# Substitutions in a minibinder against a Terrabacteria DNA-binding protein

The target is a DNA-binding protein from the Terrabacteria group, or possibly one domain of it.

Target sequence: MGAREFTRGRRVVARLAHGGDLLEEIAAVAEEHGMRTAELRAIGALQAARLAFYDQSAHEYGEFAVDAPVELIGLLGNVSLKDGAIFVHAHATLAGHDGACVAGHVAPGCVVFAGELVLQELVGEPLEREFDEVTGLALWRDL

Starting binder: NRVYRAAARLERHTQELAATVREVREKNGGGEPSKQQRNDILGLSYVVRSAAIRLLNAIEEASR

The two are predicted to dock like this:
Amino acid sequence: MGAREFTRGRRVVARLAHGGDLLEEIAAVAEEHGMRTAELRAIGALQAARLAFYDQSAHEYGEFAVDAPVELIGLLGNVSLKDGAIFVHAHATLAGHDGACVAGHVAPGCVVFAGELVLQELVGEPLEREFDEVTGLALWRDL
Amino acid sequence: NRVYRAAARLERHTQELAATVREVREKNGGGEPSKQQRNDILGLSYVVRSAAIRLLNAIEEASR
């Protein structure tokens, strides 16, 4: 497995739109600023969420929904390219009204109540994802 | 321009949603989508809605 060096670029702070989709909001901010490779983090609150887990044997995502307000305790992820387009990959930890947590891979359908995003640009040759037959996932090419 | 960028994202996501629905219909011969196929369509629908919200916000900001 390889690694590639990047230098630190711009840092963008953004409020995510109320009612927007968590992943789409982040992708749009990244595209607006021309960030094709970045690290991301966010906190906030969601009105609803959809998370996934990867079945490593079946090479399939299973999804589950949280149809209630939650705290977005933490979102960690990255921005890279997939088929030439901005692609956001993120995992979240969410907490309910009693503090119980669920976590997973973020799927479309996380409805933002309030969100505070930080993008940290990585300057260099953009990371691109492609299908990896061993894992069944879209992973960074040439790494 | 923010308005044009938001409109372009909406167009791309709408085209992706339409293509996905067509593919699902063809695979099923017009029959009912599977649970996973419904989830895929639902996810893209949330994305399209989000892009529409961004366009609306951009237009409202441009009108101030």
């Amino acid at each position: 497995m390889g690694a590639r060096e990047f230098t630190r670029g711009r840092r963008v702070v953004a409020r995510l739109a109320h009612g927007g989709d968590l992943l789409e909001e982040i992708a749009a901010v990244a595209e607006e600023h021309g960030m094709r490779t970045a690290e991301l983090r966010a906190i906030g609150a969601l009105q609803a969420a959809r998370l996934a887990f990867y079945d490593q044997s079946a090479h399939e995502y299973g999804e589950f929904a949280v149809d209630a307000p939650v705290e977005l305790i933490g979102l960690l992820g990255n921005v890279s390219l997939k088929d030439g387009a901005i692609f956001v990959h993120a995992h979240a930890t969410l907490a309910g009204h009693d503090g119980a947590c669920v976590a997973g891979h973020v799927a479309p359908g996380c409805v933002v109540f309030a969100g505070e995003l930080v993008l940290q640009e990585l300057v260099g040759e953009p990371l691109e994802r492609e299908f990896d037959e061993v894992t069944g996932l879209a992973l960074w090419r040439d790494l | 321009n923010r308005v044009y960028r938001a409109a372009a994202r909406l167009e791309r996501h709408t085209q992706e949603l339409a293509a996905t629905v067509r593919e699902v219909r063809e695979k099923n011969g017009g029959g009912e989508p599977s649970k996973q196929q419904r989830n895929d369509i639902l996810g893209l629908s949330y994305v399209v809605r989000s892009a529409a919200i961004r366009l609306l916000n951009a237009i409202e900001e441009a009108s101030r």

All structures and binding outcomes here are computed predictions, with nothing measured experimentally.

## R54K

Predicted affinity after R54K turns out far lower. Binder R54, in helix 2, forms salt bridges with target E25 and E32 and rests against A28. With lysine, the model cannot place the binder reliably. The charge is conserved, so arginine's reach and broad guanidinium group probably matter. The starting design remains the incumbent.

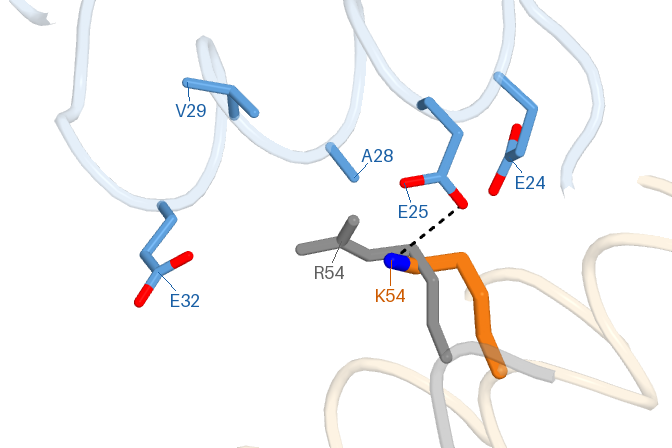
R54K near target E25, A28 and E32, with the old side chain gray, the new one orange and target residues blue. Each close-up shows one of several predicted models, with close polar atoms joined by dashes; a bond that most other predictions lack is treated as absent in the text.

## N39D+Y46F+I53M

The N39D+Y46F+I53M mutant gains predicted binding strength over the incumbent. Binder D39 turns a hydrogen bond to target R50 into a salt bridge, though it sits near the like-charged E63. Binder F46 extends its packing from target G109 to R50 and P108, while M53 keeps the contact with G19. Binder L42 also settles against target R50. No substitution can be credited alone, and all three carry forward.

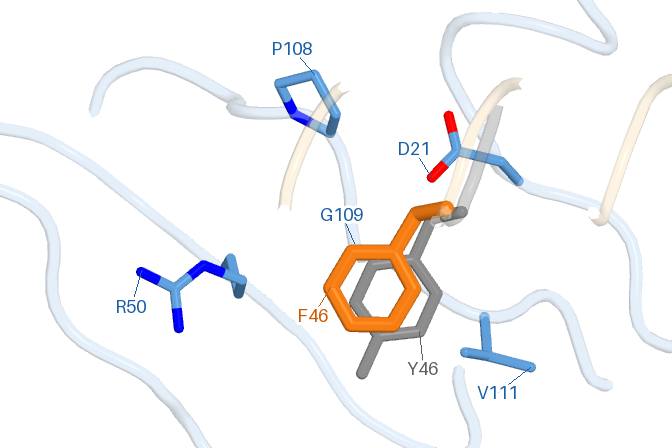
Y46F beside target R50, P108 and G109.

## L42E+G43S+R49N+R54K

Consider L42E+G43S+R49N+R54K. Relative to the incumbent, expected affinity is sharply lowered, and no dependable complex emerges. Binder L42 had leaned on target R50, whereas G43 and R49 only grazed P108 and V111. R54K, already damaging by itself, may be explanation enough.

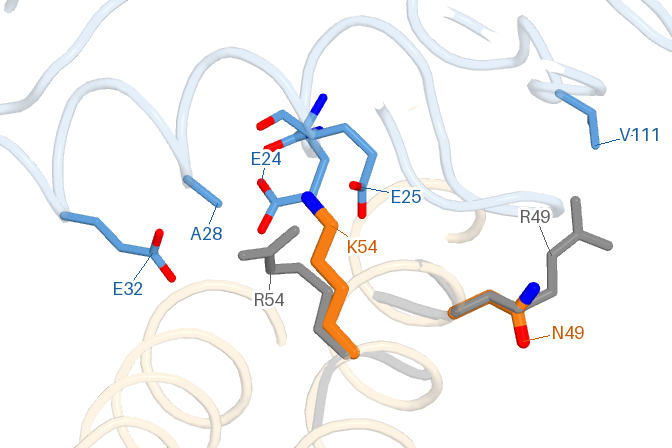
R54K and R49N overlaid on the earlier pose, near target E25, E32 and V111.

## R12N+H13R+F46Y+R54N

Mutant R12N+H13R+F46Y+R54N versus the incumbent: predicted to be much worse. Binder N12 loses the salt bridge to target E31, and N54 keeps only a hydrogen bond to E25. Binder R13 gains a salt bridge to target E24, and Y46 trades R50 and P108 for V111. The lost arginine pairings along the target's acidic helix probably outweigh the new one.

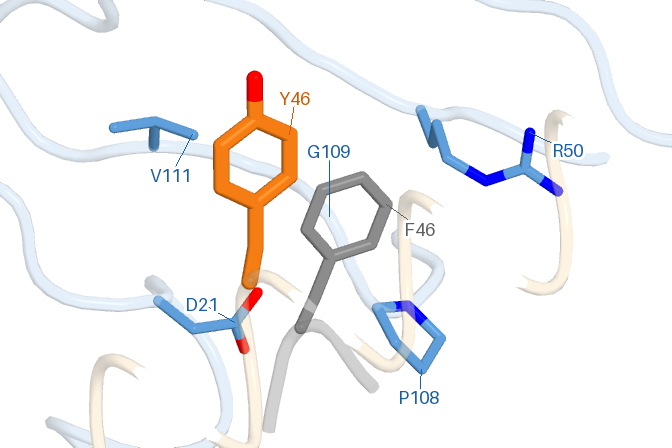
F46Y among target R50, P108, G109 and V111.

## R9L+R12A+F46Q+S50A

Modelled affinity following R9L+R12A+F46Q+S50A comes out far lower, with the binder's position uncertain. The helix 1 arginines had supplied salt bridges to target E24 and E31, which leucine and alanine cannot make. The binder also gives up F46's ring and the S50 hydroxyl that bonded to the backbone of target D21. Any of these could contribute.

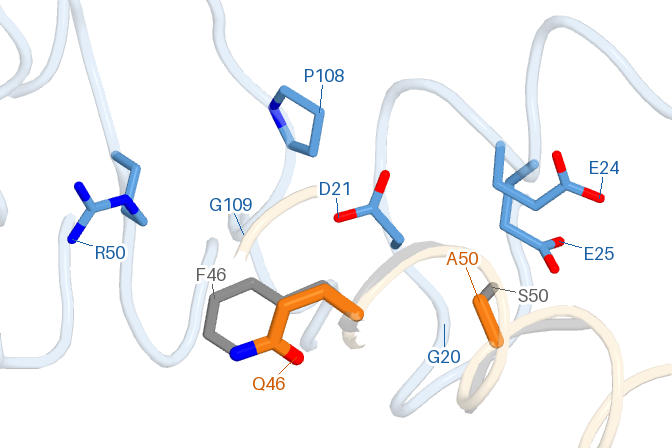
S50A and F46Q overlaid on the earlier pose, near target D21, R50 and P108.

## R9Q+V47I+R49Y+M53L

The R9Q+V47I+R49Y+M53L mutant loses much of the incumbent's predicted strength and has no trustworthy docking. V47I and M53L are conservative changes facing target E24, P108 and G19, and binder R49 hardly reached the target. Suspicion falls on R9Q, since neutral glutamine cannot replace the salt bridges to target E24 and E31.

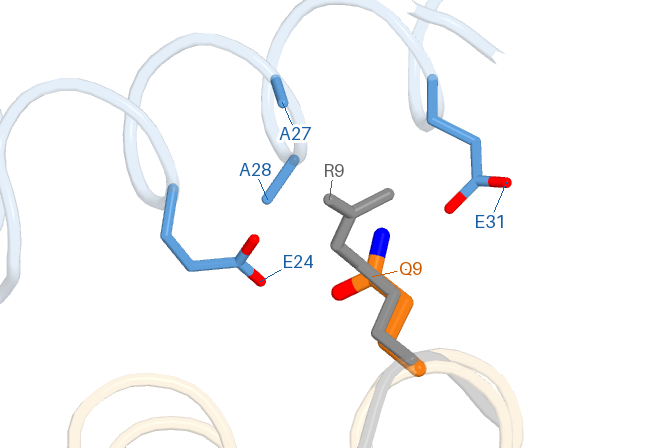
R9Q overlaid on the earlier pose, beside target E24, A27, A28 and E31.

## R9H+R12Y+S50N+M53N

With R9H+R12Y+S50N+M53N, computed affinity is greatly lowered against the incumbent. The model finds no convincing arrangement. Both binder arginines that paired with target E31 are gone, and asparagines replace the small serine and the nonpolar methionine facing the target's G19–D21 loop. These effects cannot be separated.

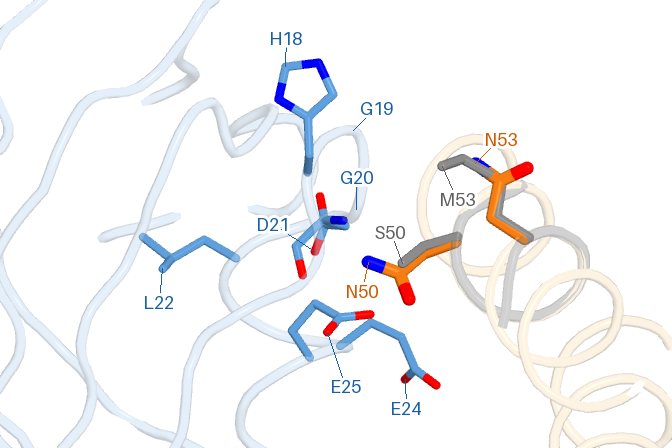
S50N and M53N overlaid on the earlier pose, near target G19, G20 and D21.

## V47F

V47F versus the incumbent: predicted to be better. Binder V47 touched target E24 and P108, and phenylalanine keeps both while reaching D21 and L23. The larger ring appears to fill space between the target's helix and its P108 loop, burying more nonpolar surface. This mutant becomes the incumbent.

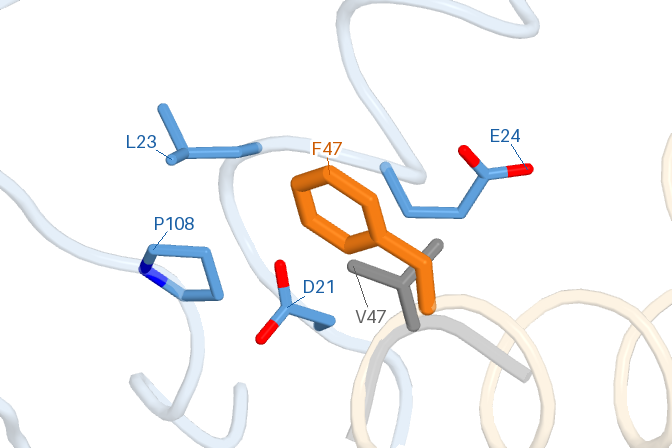
V47F among target D21, L23, E24 and P108.

## R5S+R9Q+Q36E

After R5S+R9Q+Q36E, predicted affinity is far lower. Binder S5 loses contact with target E32, Q9 retains only packing on A28, and E36 makes no lasting contact. Binder R54 switches a salt bridge from target E32 to E24, and L42 leaves R50. Losing R9's charge pairs plausibly unsettles the wider interface.

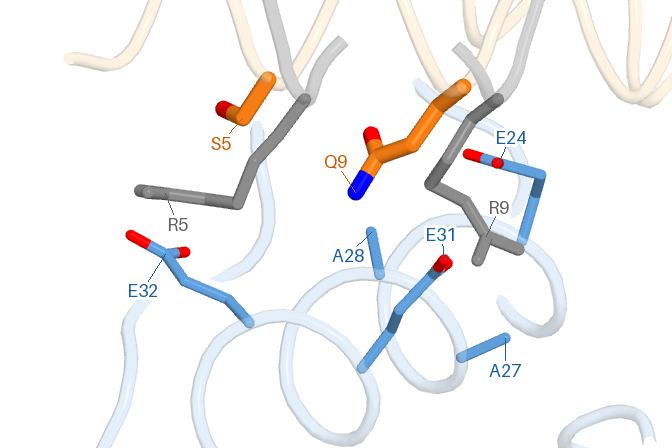
R9Q and R5S facing target E24, A28, E31 and E32.

## S50K

The S50K mutant is expected to bind far more weakly than the incumbent, and cannot be docked with confidence. Binder S50 sits against target D21 and E24, hydrogen bonding to the D21 backbone. Lysine might seem suited to these acidic neighbors, but the site is probably too tight for it.

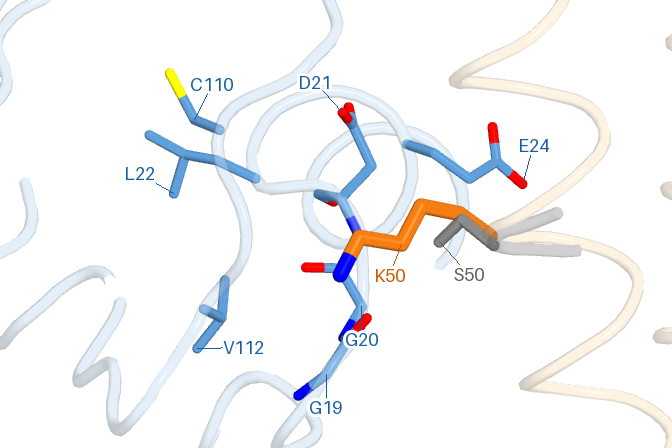
S50K overlaid on the earlier pose, beside target G20, D21 and E24.

## R9Y+H13R+F47M

Consider R9Y+H13R+F47M: predicted affinity drops far below the incumbent's, and the binding geometry is unresolved. The mutant removes binder R9's salt bridges, replaces the histidine that hydrogen bonded to target E24, and loses the ring packed against L23 and P108. An arginine at binder position 13 apparently cannot make up for these losses.

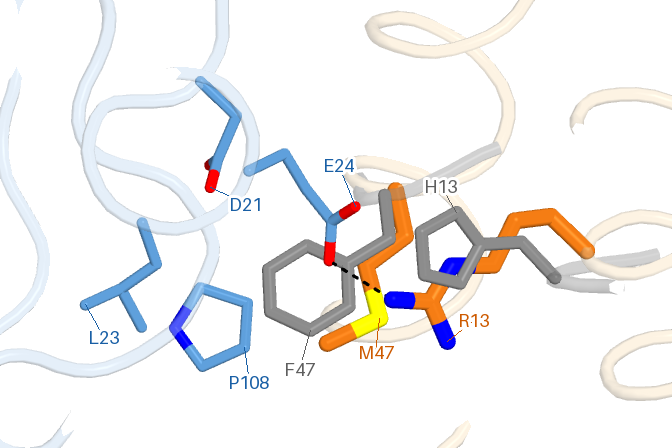
F47M and H13R near target D21, L23, E24 and P108.

## S50N

S50N against the incumbent: computed to be much worse. Binder N50 keeps the hydrogen bond to the target D21 backbone and adds one to E25, while binder R9 slips off target A27. The contacts do not readily explain so large a loss, though the extra bulk may disturb a close fit.

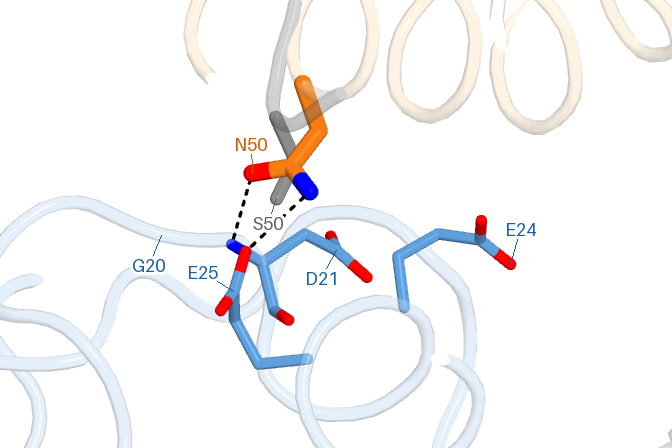
S50N beside target G20, D21, E24 and E25.

## R49I+A51V+R54S

Expected affinity following R49I+A51V+R54S is far lower, and no reliable pose results. Binder R49 and A51 only brushed target V111 and E24. The likelier cause is position 54, where serine is too short and lacks the charge to bridge target E25 and E32.

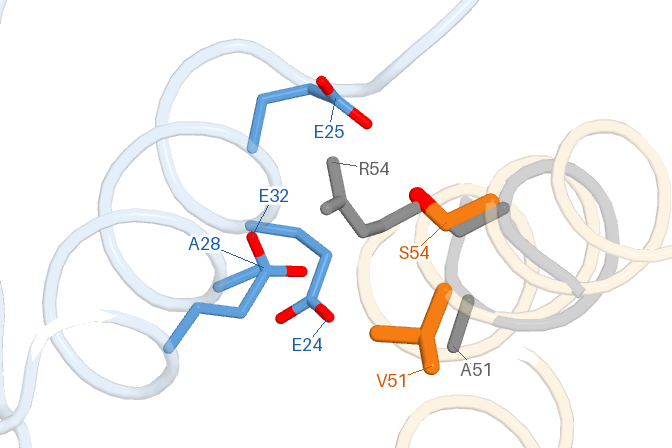
R54S and A51V overlaid on the earlier pose, near target E24, E25 and E32.

## R5M+F46Y+M53I+L56Q

The R5M+F46Y+M53I+L56Q mutant gains modelled strength over the incumbent. Binder M5 lies against target E31 as well as E32, and binder R49 gains a hydrogen bond to the target G19 backbone. Binder Y46 trades target R50 and P108 for V111, I53 keeps G19 but not G20, and position 56 stays off the interface.

Positions 46 and 53 thus regain their starting residues, which suggests that each tolerates either option. The source of the gain is not isolated, and all four substitutions carry forward.

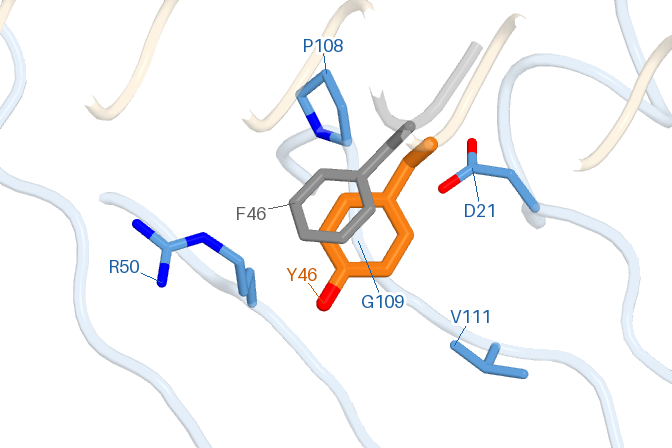
F46Y near target R50, P108, G109 and V111.

## L42I+F47I+S50A+R54Q

For L42I+F47I+S50A+R54Q, predicted affinity is heavily reduced relative to the incumbent, and the model settles on no clear complex. The binder loses the ring at 47, the hydroxyl at 50 and the charge at 54, each probably useful. L42I, facing target R50, cannot be judged separately.

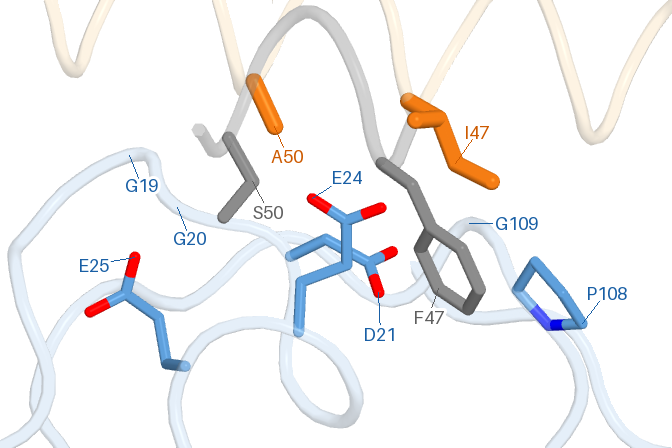
F47I and S50A near target D21, E24 and P108.

## D39E+R49V+S50N+I53S

D39E+R49V+S50N+I53S versus the incumbent: predicted to be far worse. Binder E39 loses the salt bridge to target R50 yet stays near the repelling E63. Binder V49 and S53 both let go of target G19, and L42 leaves R50, although Y46 picks up R50 and P108 in place of V111. Binder N50 again bonds to target E25, but that substitution was already costly alone.

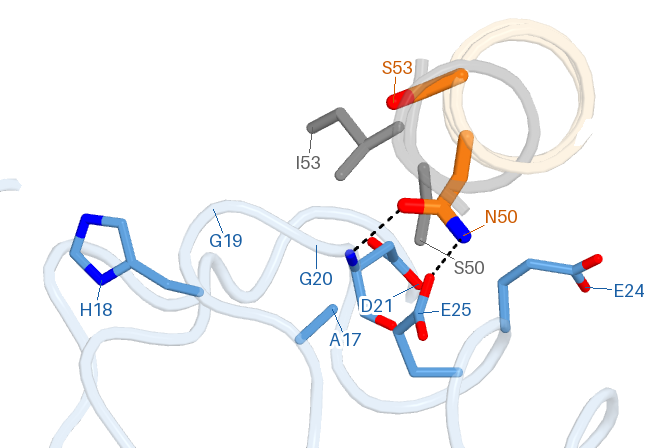
S50N and I53S beside target G19, D21, E24 and E25.

## What the predictions favor

The best design differs from the start by R5M+N39D+V47F+L56Q. Its modelled interface is confident, and it is predicted to bind far better.

Final binder: NRVYMAAARLERHTQELAATVREVREKNGGGEPSKQQRDDILGLSYFVRSAAIRLQNAIEEASR

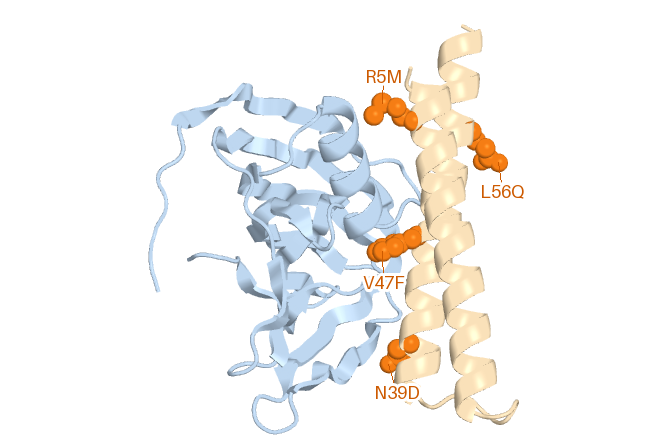
The final complex, with the target pale blue, the binder pale orange and side chains that differ from the start as orange spheres.

The predictions favor arginines facing the target's acidic helix: binder R54 for E25 and E32, R9 for E24 and E31, and R12 for E31. Even lysine falls short at 54. Every mutant replacing R9 or R12 fares badly, though always with other substitutions present. Binder R2 and H13 add polar contacts to target E32 and E24, while position 5 accepts methionine.

Against the target's loops, the predictions favor phenylalanine at binder 47, reaching target L23 and P108, and a small serine at 50, bonded to the D21 backbone. With less direct support, they favor an aromatic residue at binder 46 over target G109, isoleucine or methionine at 53 over G19, and D39 and L42 against target R50.

The changes to avoid are replacing the arginines at binder 9, 12 and 54, and enlarging position 50, even when the larger residue offers a complementary charge or an extra hydrogen bond.